# Shaping an antibody interface on a plasmid stabilization protein

The target is a plasmid stabilization protein from Pseudomonadota, possibly one domain of it: MRLVQWSNDALDDLEKQIVHIAMDNATAARQVAKRIRETGDALKEFATGRPGRVSGTYEKSVNRLPYIIVYALNDGDTVLTILRVVHTARNWPEDDWPER

The starting binder is an antibody Fv: VH: QVQLLESGGKLVKPGGSLRLSCAASGFNFEIYLDIWIRQAPGKGLEWISYIFSRTGGTIYADSLMGRFTISRDNAKNSLYLQMNSLRTEDTAVYYCARRPPDLFVPDTEESFKIHWGQGTLVTVSS VL: DIVMTQSPLSLPVTPGEPASISCRSSQSLLLDDGNNMLEWYLQKPGQSPQLLIYLASNRFSGVPDRFSGSGSGTDFTLKISRVEAEDAGVYYCMQNYELKLTFGGGTKVEIK

A model of the two together, with the target as the first chain:
Amino acid sequence: MRLVQWSNDALDDLEKQIVHIAMDNATAARQVAKRIRETGDALKEFATGRPGRVSGTYEKSVNRLPYIIVYALNDGDTVLTILRVVHTARNWPEDDWPER
Amino acid sequence: QVQLLESGGKLVKPGGSLRLSCAASGFNFEIYLDIWIRQAPGKGLEWISYIFSRTGGTIYADSLMGRFTISRDNAKNSLYLQMNSLRTEDTAVYYCARRPPDLFVPDTEESFKIHWGQGTLVTVSS
Amino acid sequence: DIVMTQSPLSLPVTPGEPASISCRSSQSLLLDDGNNMLEWYLQKPGQSPQLLIYLASNRFSGVPDRFSGSGSGTDFTLKISRVEAEDAGVYYCMQNYELKLTFGGGTKVEIK
Repeated sequence: MRLVQWSNDALDDLEKQIVHIAMDNATAARQVAKRIRETGDALKEFATGRPGRVSGTYEKSVNRLPYIIVYALNDGDTVLTILRVVHTARNWPEDDWPER
Repeated sequence: QVQLLESGGKLVKPGGSLRLSCAASGFNFEIYLDIWIRQAPGKGLEWISYIFSRTGGTIYADSLMGRFTISRDNAKNSLYLQMNSLRTEDTAVYYCARRPPDLFVPDTEESFKIHWGQGTLVTVSS
Repeated sequence: DIVMTQSPLSLPVTPGEPASISCRSSQSLLLDDGNNMLEWYLQKPGQSPQLLIYLASNRFSGVPDRFSGSGSGTDFTLKISRVEAEDAGVYYCMQNYELKLTFGGGTKVEIK
């Protein structure tokens, strides 16, 4: 088991998704937020993401939702840091990618 | 120990403006909602608005129709309510409140608890 | 908006007797995970509200076991098995199903 931590950028991303959805559908916002958080936290047991677009990162799709969790592992694979939460139907601006 | 402390309530004439403040301390939530709720004398609780802690996203009760604005200063860990075009029916005790979003799977019962301030009285009268 | 309707509005109770408060929502508060997003609060005179019950039936720590919540979907009940003097105050149900919180109109419990 590894420690999962959410970066400030990832927490900002998550909150933006919640606010965005909740303006039109508060129930959907709750369900989406729960799924994203559970997907990220589950990486503590099995880091099942694929290599990401930025060297040194990994991406995990949120099952049946249009979201990807971007994360990195430390040198011992003892700490997993969630860097970003990305909506797959939106372009991710290159200047918003986590720096390494 | 968690604490919320409202200030700024006073007597104001109809049509006036007033800004309420709320100072927060002792909380360890990474994501939370800051909330304003009011209670007119002898009446029930009425939710006014809330603001998300990180991005500043806001939602308001429809009944206020743009007269009130919630805001935060993260550096000061403070919540504000700007009230404009005040009416006599706005007379109430105003509470600030904070909770983690129950949108995540909770680890403890604390994830469902609203933490209330003590309230500050706003009186709108000629 | 979800409308929460409480009854009765006023409930005078003799100490030691049971009390029952009803709360009805304009739509189901049941999430897909089986949780009902309904909370019960007590506001004692001169105090801010305090949490009694979360998720419709879970008693918050420190709340006496004479308080119980039940119900699902749109119909919920708070029961006090043996009312004590310190139970006086106004009881509110609150839905937490949407991000926009709404409260019931309150039930004033008075001890005779």

The site is helical and runs from Asn8 to Arg37 of the target. It mixes nonpolar side chains, such as Leu11, Leu14, Ile18 and Val19, with acidic Asp12 and Glu15 and basic Arg30, Lys34 and Arg37.

Binder residues carry H: for the heavy chain or L: for the light chain, and target residues have no prefix. Numbering is sequential along each chain. Each variant is compared with its parent, the best design up to that point. All structures and binding effects here are computed predictions, with no experimental measurement behind them.

## The rim and the surface around Ile18

We begin with H:p.Thr58Ser + L:p.Leu31Val. H:Thr58, in CDR-H2, has no lasting contact with the target, while L:Leu31, in CDR-L1, rests against Arg30. With these mutations applied, binding is predicted to be enhanced, and the variant becomes the parent.

The new serine grazes Met23, and the valine only brushes Arg30. Packing appears elsewhere, between H:Arg54 and Asp12, H:Ile59 and Met23, and H:Phe104 and Ile18. Smaller rim residues may let the heavy chain settle closer, though we cannot credit either mutation alone.

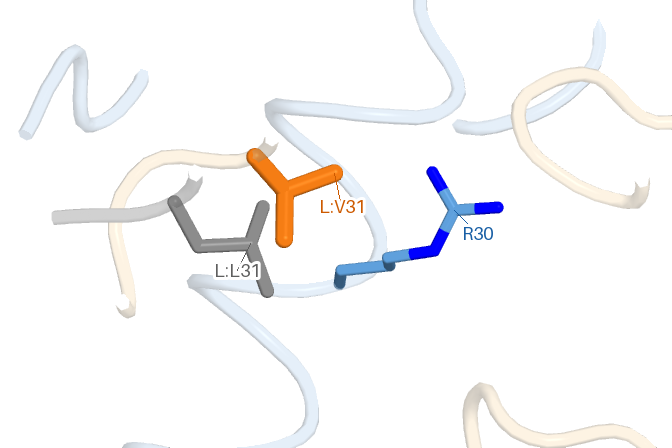
L:p.Leu31Val beside target Arg30, with the old side chain gray, the new one orange and target residues blue. Throughout, dashed lines are the polar contacts of just the one model drawn; the description keeps to bonds found in a majority of the models.

H:p.Phe52Trp enlarges a CDR-H2 ring that lies against Glu15 and Val19. Its computed effect on binding is favorable, and it is carried forward.

Tryptophan keeps those contacts and also reaches Ile18. The broader indole ring probably covers more of this largely nonpolar stretch of helix.

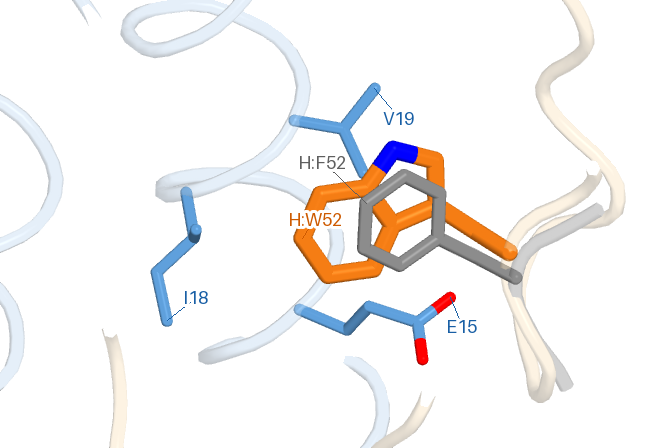
H:p.Phe52Trp with target Glu15, Ile18 and Val19.

Next we try H:p.Ile31Leu in CDR-H1, where isoleucine sits against Leu11 and Glu15. Binding drops in the model, so isoleucine stays.

Leucine touches the same residues, so the contacts do not explain the loss. Isoleucine branches closer to the backbone, and that shape may fit better.

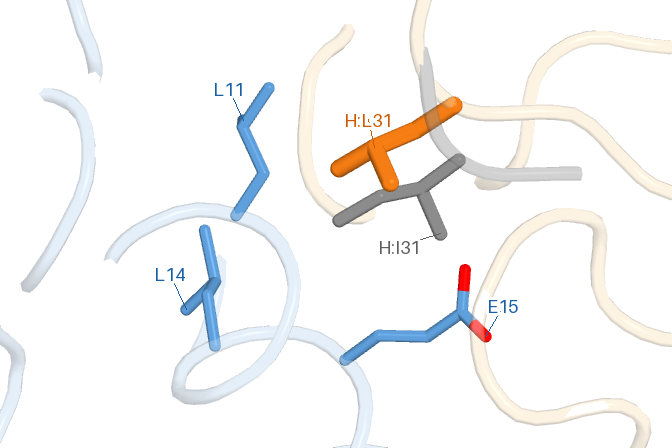
H:p.Ile31Leu with target Leu11, Leu14 and Glu15.

## CDR-H3 and CDR-L3 along the helices

In H:p.Leu103Phe + L:p.Leu99Asn, the heavy-chain leucine starts against Ile18 and Arg30, and the light-chain leucine just reaches Ala22 and Ala26. After these mutations, the binder is expected to hold the target more tightly than its parent does. Both are kept.

H:Phe103 extends the packing to Ala33 and Lys34, while L:Asn99 remains a glancing contact. A flat ring can lie along the carbon stems of arginine and lysine, which makes phenylalanine a plausible contributor, although the pair is not separated.

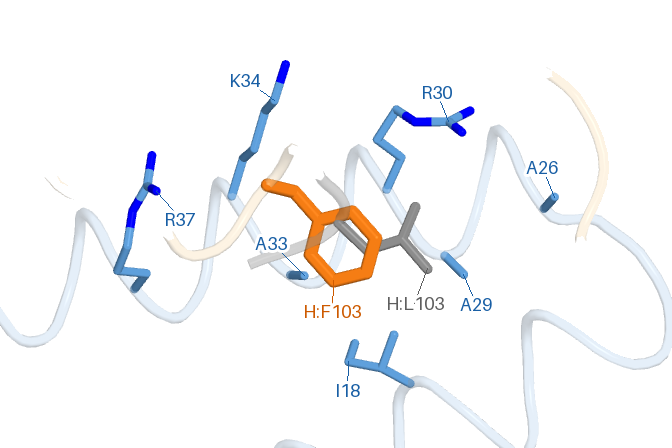
H:p.Leu103Phe among target Ile18, Ala26, Ala29, Arg30, Ala33, Lys34 and Arg37.

H:p.Phe103Leu + L:p.Asn99Thr revisits both positions, replacing the ring that spans Ile18, Arg30, Ala33 and Lys34 and the asparagine near Ala22 and Ala26. Swap these in and we get a weaker predicted binder, so the parent stands.

Leucine retains only the Ala33 packing and adds a backbone hydrogen bond to Arg37. Threonine touches as lightly as asparagine did. This suggests that ring coverage matters, but position 99 has again changed alongside it.

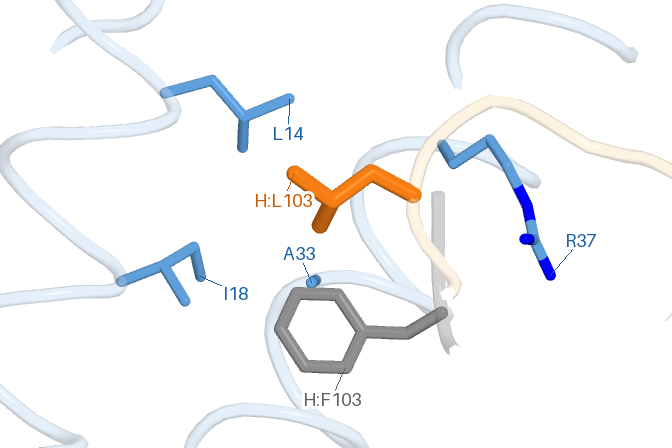
H:p.Phe103Leu with target Leu14, Ile18, Ala33 and Arg37, the old binder overlaid on the new pose.

H:p.Phe103Gly + H:p.Phe104Trp removes that same ring and enlarges its neighbor, which rests on Leu14. With both applied, predicted binding is roughly maintained, and the parent is retained.

Glycine makes a backbone-to-backbone hydrogen bond with Lys34. Tryptophan spreads over Trp6, Leu11, Leu14 and Arg37, and its backbone bonds to Arg37. Meanwhile Arg30 trades its hydrogen bonds to the backbones of L:Asn96 and L:Tyr97 for a salt bridge with L:Asp33. Gains and losses seem to cancel, suggesting that aromatic bulk can be redistributed within this loop.

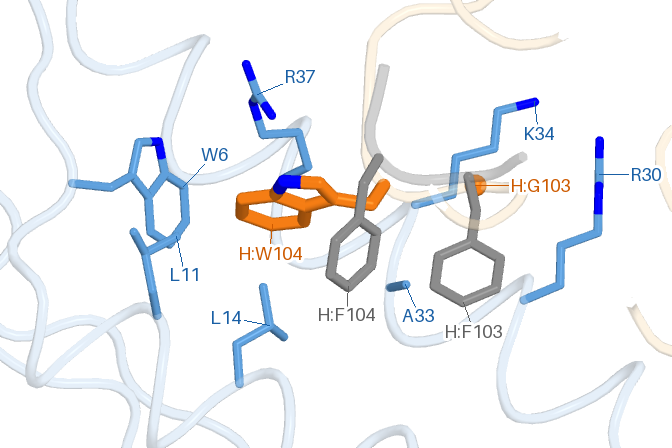
H:p.Phe103Gly + H:p.Phe104Trp with target Trp6, Leu11, Leu14, Arg30, Ala33, Lys34 and Arg37.

## CDR-H2 and the patch around Asp12 and Glu15

Consider H:p.Arg54Phe + L:p.Val31Ile. H:Arg54 hydrogen-bonds to the side chain and backbone of Asn8, forms a salt bridge with Asp12, and lies along Leu11, Asp12 and Glu15. L:Val31 rests on Thr27. The modelled effect on binding is strongly detrimental, and neither mutation is kept.

Phenylalanine still packs here and preserves the backbone bond to Glu15, but it cannot supply the salt bridge or the Asn8 bonds. L:Ile31 only skims Arg30. Elsewhere, H:Phe104 gains a backbone bond to Arg37 and H:Phe103 leaves Lys34. Losing arginine's polar network is the likeliest cause.

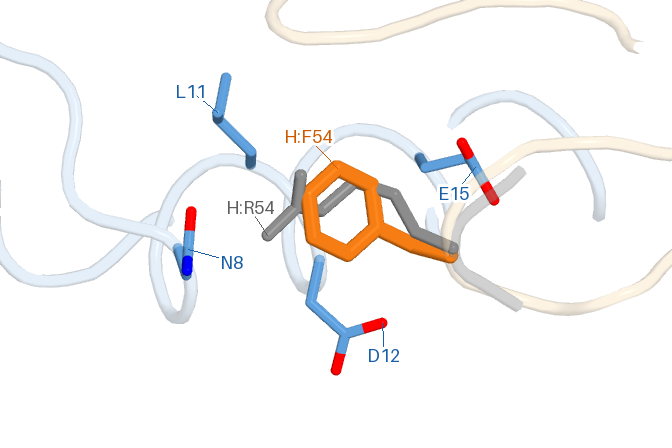
H:p.Arg54Phe with target Asn8, Leu11, Asp12 and Glu15.

We now try H:p.Ile31Phe + H:p.Thr55Asp + H:p.Glu110Asn + L:p.Tyr97Phe. H:Ile31 touches Leu11, Leu14 and Glu15. H:Thr55 bonds to Glu15 through both side chain and backbone and lies against Lys16. H:Glu110 has no steady partner, and L:Tyr97 rests on Thr27 while its backbone bonds to Arg30. Binding falls sharply in the model, and the variant is set aside.

H:Asp55 loses the side-chain bond to Glu15 and the Lys16 contact, and it puts a negative charge beside an acidic patch. Repulsion is plausible, but the blame cannot be isolated. L:Phe97 also loses Thr27, and H:Phe103 loses Lys34. H:Phe31 keeps the old partners, and H:Asn110 still has none.

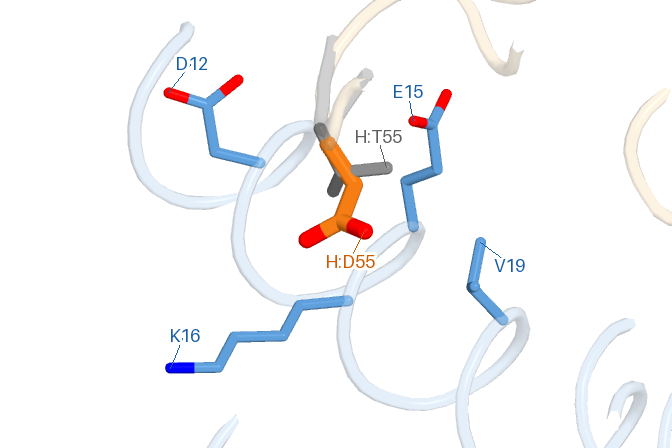
H:p.Thr55Asp with target Asp12, Glu15, Lys16 and Val19.

H:p.Thr55Arg + L:p.Asn99Val puts a positive charge in place of the threonine bonded to Glu15, and replaces the asparagine skirting Ala22 and Ala26. The binder is then predicted to hold on more loosely than the parent, which we keep.

H:Arg55 forms a salt bridge with Asp12, and hydrogen bonds appear from the H:Gly56 backbone to Glu15 and from L:Tyr97 to Thr27. However, threonine's side-chain bond and packing are gone, H:Phe103 leaves Lys34, and L:Val99 only brushes Ala22. Both replacements at position 55 forfeit the hydroxyl, so it may matter more than charge, though neither is tested alone.

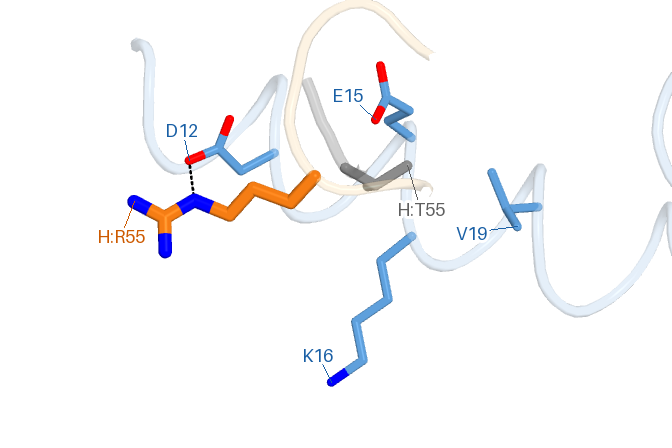
H:p.Thr55Arg with target Asp12, Glu15, Lys16 and Val19.

H:p.Ser53Leu replaces another residue that hydrogen-bonds to Glu15. Swap it in and the binder ends up weaker by prediction, so serine remains.

Leucine makes only slight contact with Glu15, while H:Glu30 loses its packing on Leu11 and H:Phe103 its packing on Lys34. The carboxylate probably needs a small hydrogen-bond donor here, and added bulk may disturb nearby loops.

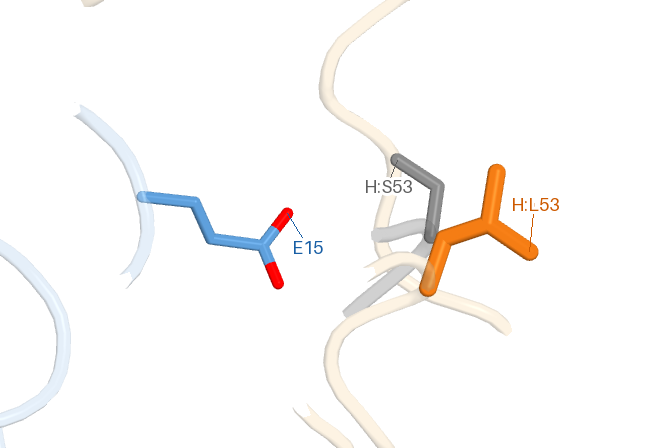
H:p.Ser53Leu beside target Glu15.

H:p.Arg54Gln + H:p.Phe104Tyr alters the arginine bonded to Asn8 and Asp12 together with the ring on Leu14. With these applied, predicted binding is greatly reduced, and the parent is unchanged.

The complex cannot be modelled reliably, so we have no new contacts to interpret. Glutamine is shorter than arginine and uncharged. The result fits the earlier loss on removing H:Arg54, but tyrosine may contribute too.

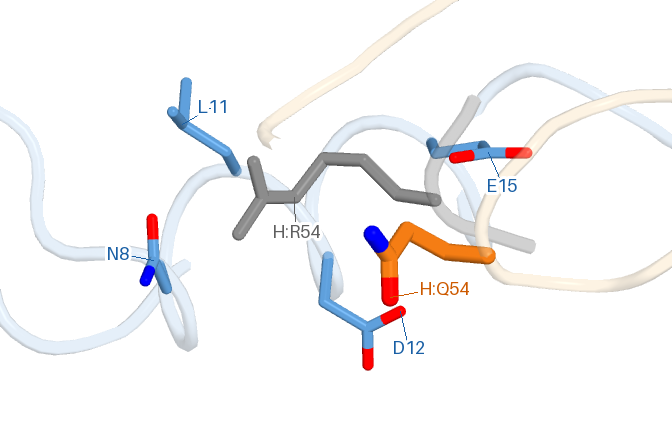
H:p.Arg54Gln with target Asn8, Leu11, Asp12 and Glu15.

## The edges of the interface

Take H:p.Gly57Ala + H:p.Val105Ala + L:p.Val31Asp + L:p.Glu98Gly. In the parent, neither heavy-chain residue makes steady contact, L:Val31 rests on Thr27, and L:Glu98 grazes Ala26. The computed effect on binding is favorable, and all four are carried forward.

H:Ala57 now sets its methyl group against Val19. The other contacts are faint: H:Ala105 with Arg37, L:Asp31 with Thr27 and Gln31, and L:Gly98 with Ala26. Extra nonpolar packing may help, as may an acid near the basic Arg30 and Lys34, but the individual contributions are unknown.

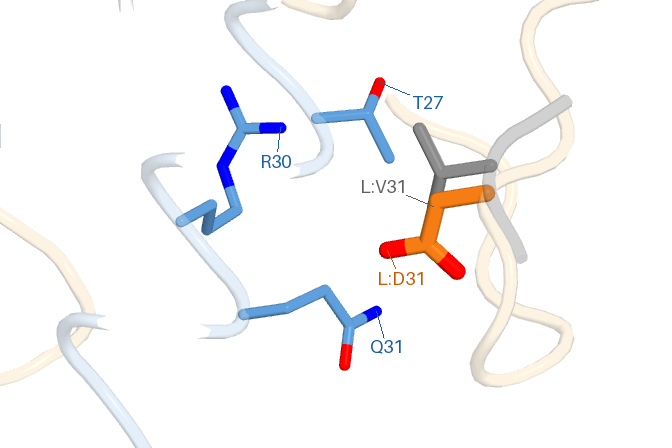
L:p.Val31Asp with target Thr27, Arg30 and Gln31.

We try H:p.Glu30Pro + H:p.Ser53Leu, replacing a CDR-H1 glutamate that just reaches Leu11 and the serine bonded to Glu15. Modelled binding drops, and both are discarded.

Proline packs against Leu11, but leucine again gives up the Glu15 bond. Because H:p.Ser53Leu alone lowers predicted binding in an earlier parent, it is the likely cause here.

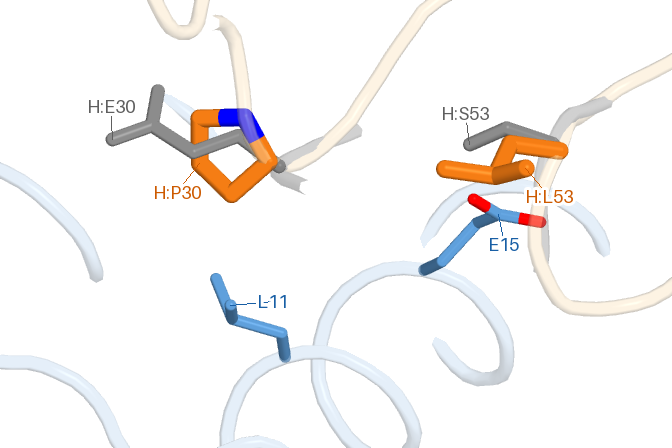
H:p.Glu30Pro + H:p.Ser53Leu with target Leu11 and Glu15.

H:p.Leu33Ile + H:p.Phe112Ser changes residues in CDR-H1 and CDR-H3 that have no persistent target contact. Afterwards, the binder is expected to hold on about as tightly as the parent, which stays.

Neither replacement engages the target, which probably explains the neutral result. H:Arg54 loses its bond to the Asn8 backbone at no evident cost.

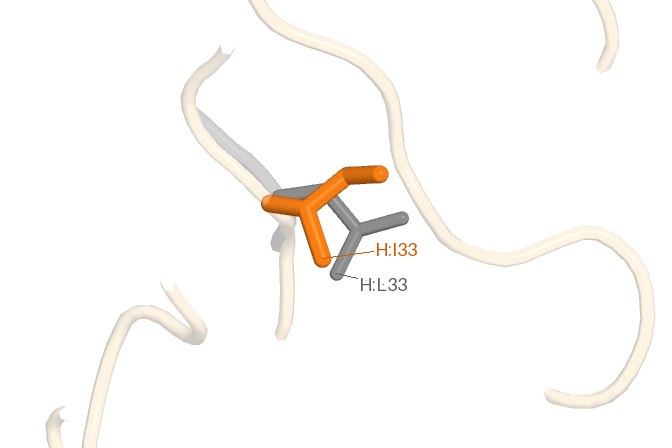
H:p.Leu33Ile, with no target residue near enough to be drawn.

In H:p.Glu30Leu + L:p.Asp32Ser, the glutamate starts at the edge of Leu11 and the aspartate lightly touches Thr27 and Gln31. Swap these in and predicted binding is much like the parent's, so they are not adopted.

Leucine packs against Leu11 and serine hydrogen-bonds to Gln31, while H:Arg54 again loses its Asn8 backbone bond. These edge contacts may be worth little, or may simply offset that loss.

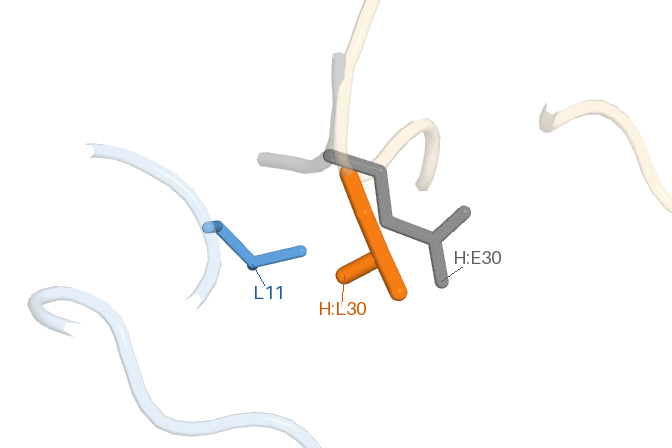
H:p.Glu30Leu beside target Leu11.

## The assembled interface

The best design is the one formed by adding H:p.Gly57Ala + H:p.Val105Ala + L:p.Val31Asp + L:p.Glu98Gly. It also inherits H:Trp52, H:Ser58, H:Phe103 and L:Asn99. Its interface is modelled with confidence, and its predicted binding is far better than that of the starting design.

Its sequence is: VH: QVQLLESGGKLVKPGGSLRLSCAASGFNFEIYLDIWIRQAPGKGLEWISYIWSRTGASIYADSLMGRFTISRDNAKNSLYLQMNSLRTEDTAVYYCARRPPDFFAPDTEESFKIHWGQGTLVTVSS VL: DIVMTQSPLSLPVTPGEPASISCRSSQSLLDDDGNNMLEWYLQKPGQSPQLLIYLASNRFSGVPDRFSGSGSGTDFTLKISRVEAEDAGVYYCMQNYGNKLTFGGGTKVEIK

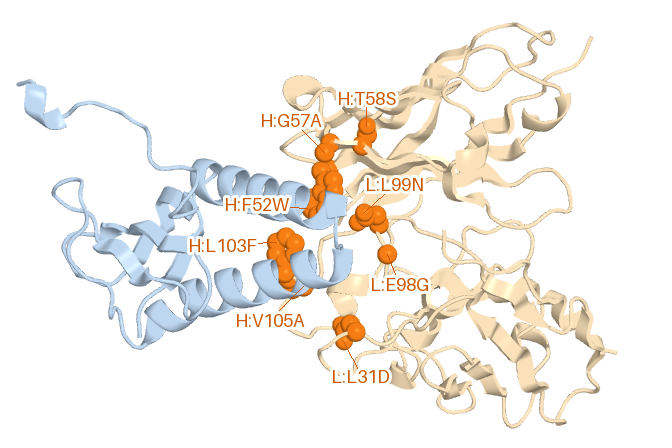
The whole final complex, with the target pale blue, the binder pale orange and side chains that differ from the start as orange spheres.

## What this target asks of a binder

At Asn8, Asp12 and Glu15, the predictions favor a precise polar arrangement: arginine at H:54, flanked by the small hydroxyl residues H:Ser53 and H:Thr55. Over the nonpolar surface they favor H:Ile31 on Leu11 and Leu14, H:Trp52 on Val19, and aromatic bulk in CDR-H3, where H:Phe103 covers Ile18 and Ala33 and H:Phe104 meets Leu14 and Arg37.

The best model also pairs H:Asp102 with Arg30 and L:Asp33 with Lys34, although neither acid is varied. Small or polar residues suit the rim, including H:Ala57 against Val19 and L:Asn99 bonded to the Ala22 backbone, but these arrive only in combination with other mutations.

The predictions argue against removing H:Arg54, placing leucine at H:31 or H:53, putting either charge at H:55, or shrinking H:Phe103 without compensating bulk next door. An added contact does not by itself improve predicted binding, especially when it costs a side-chain hydrogen bond to Glu15.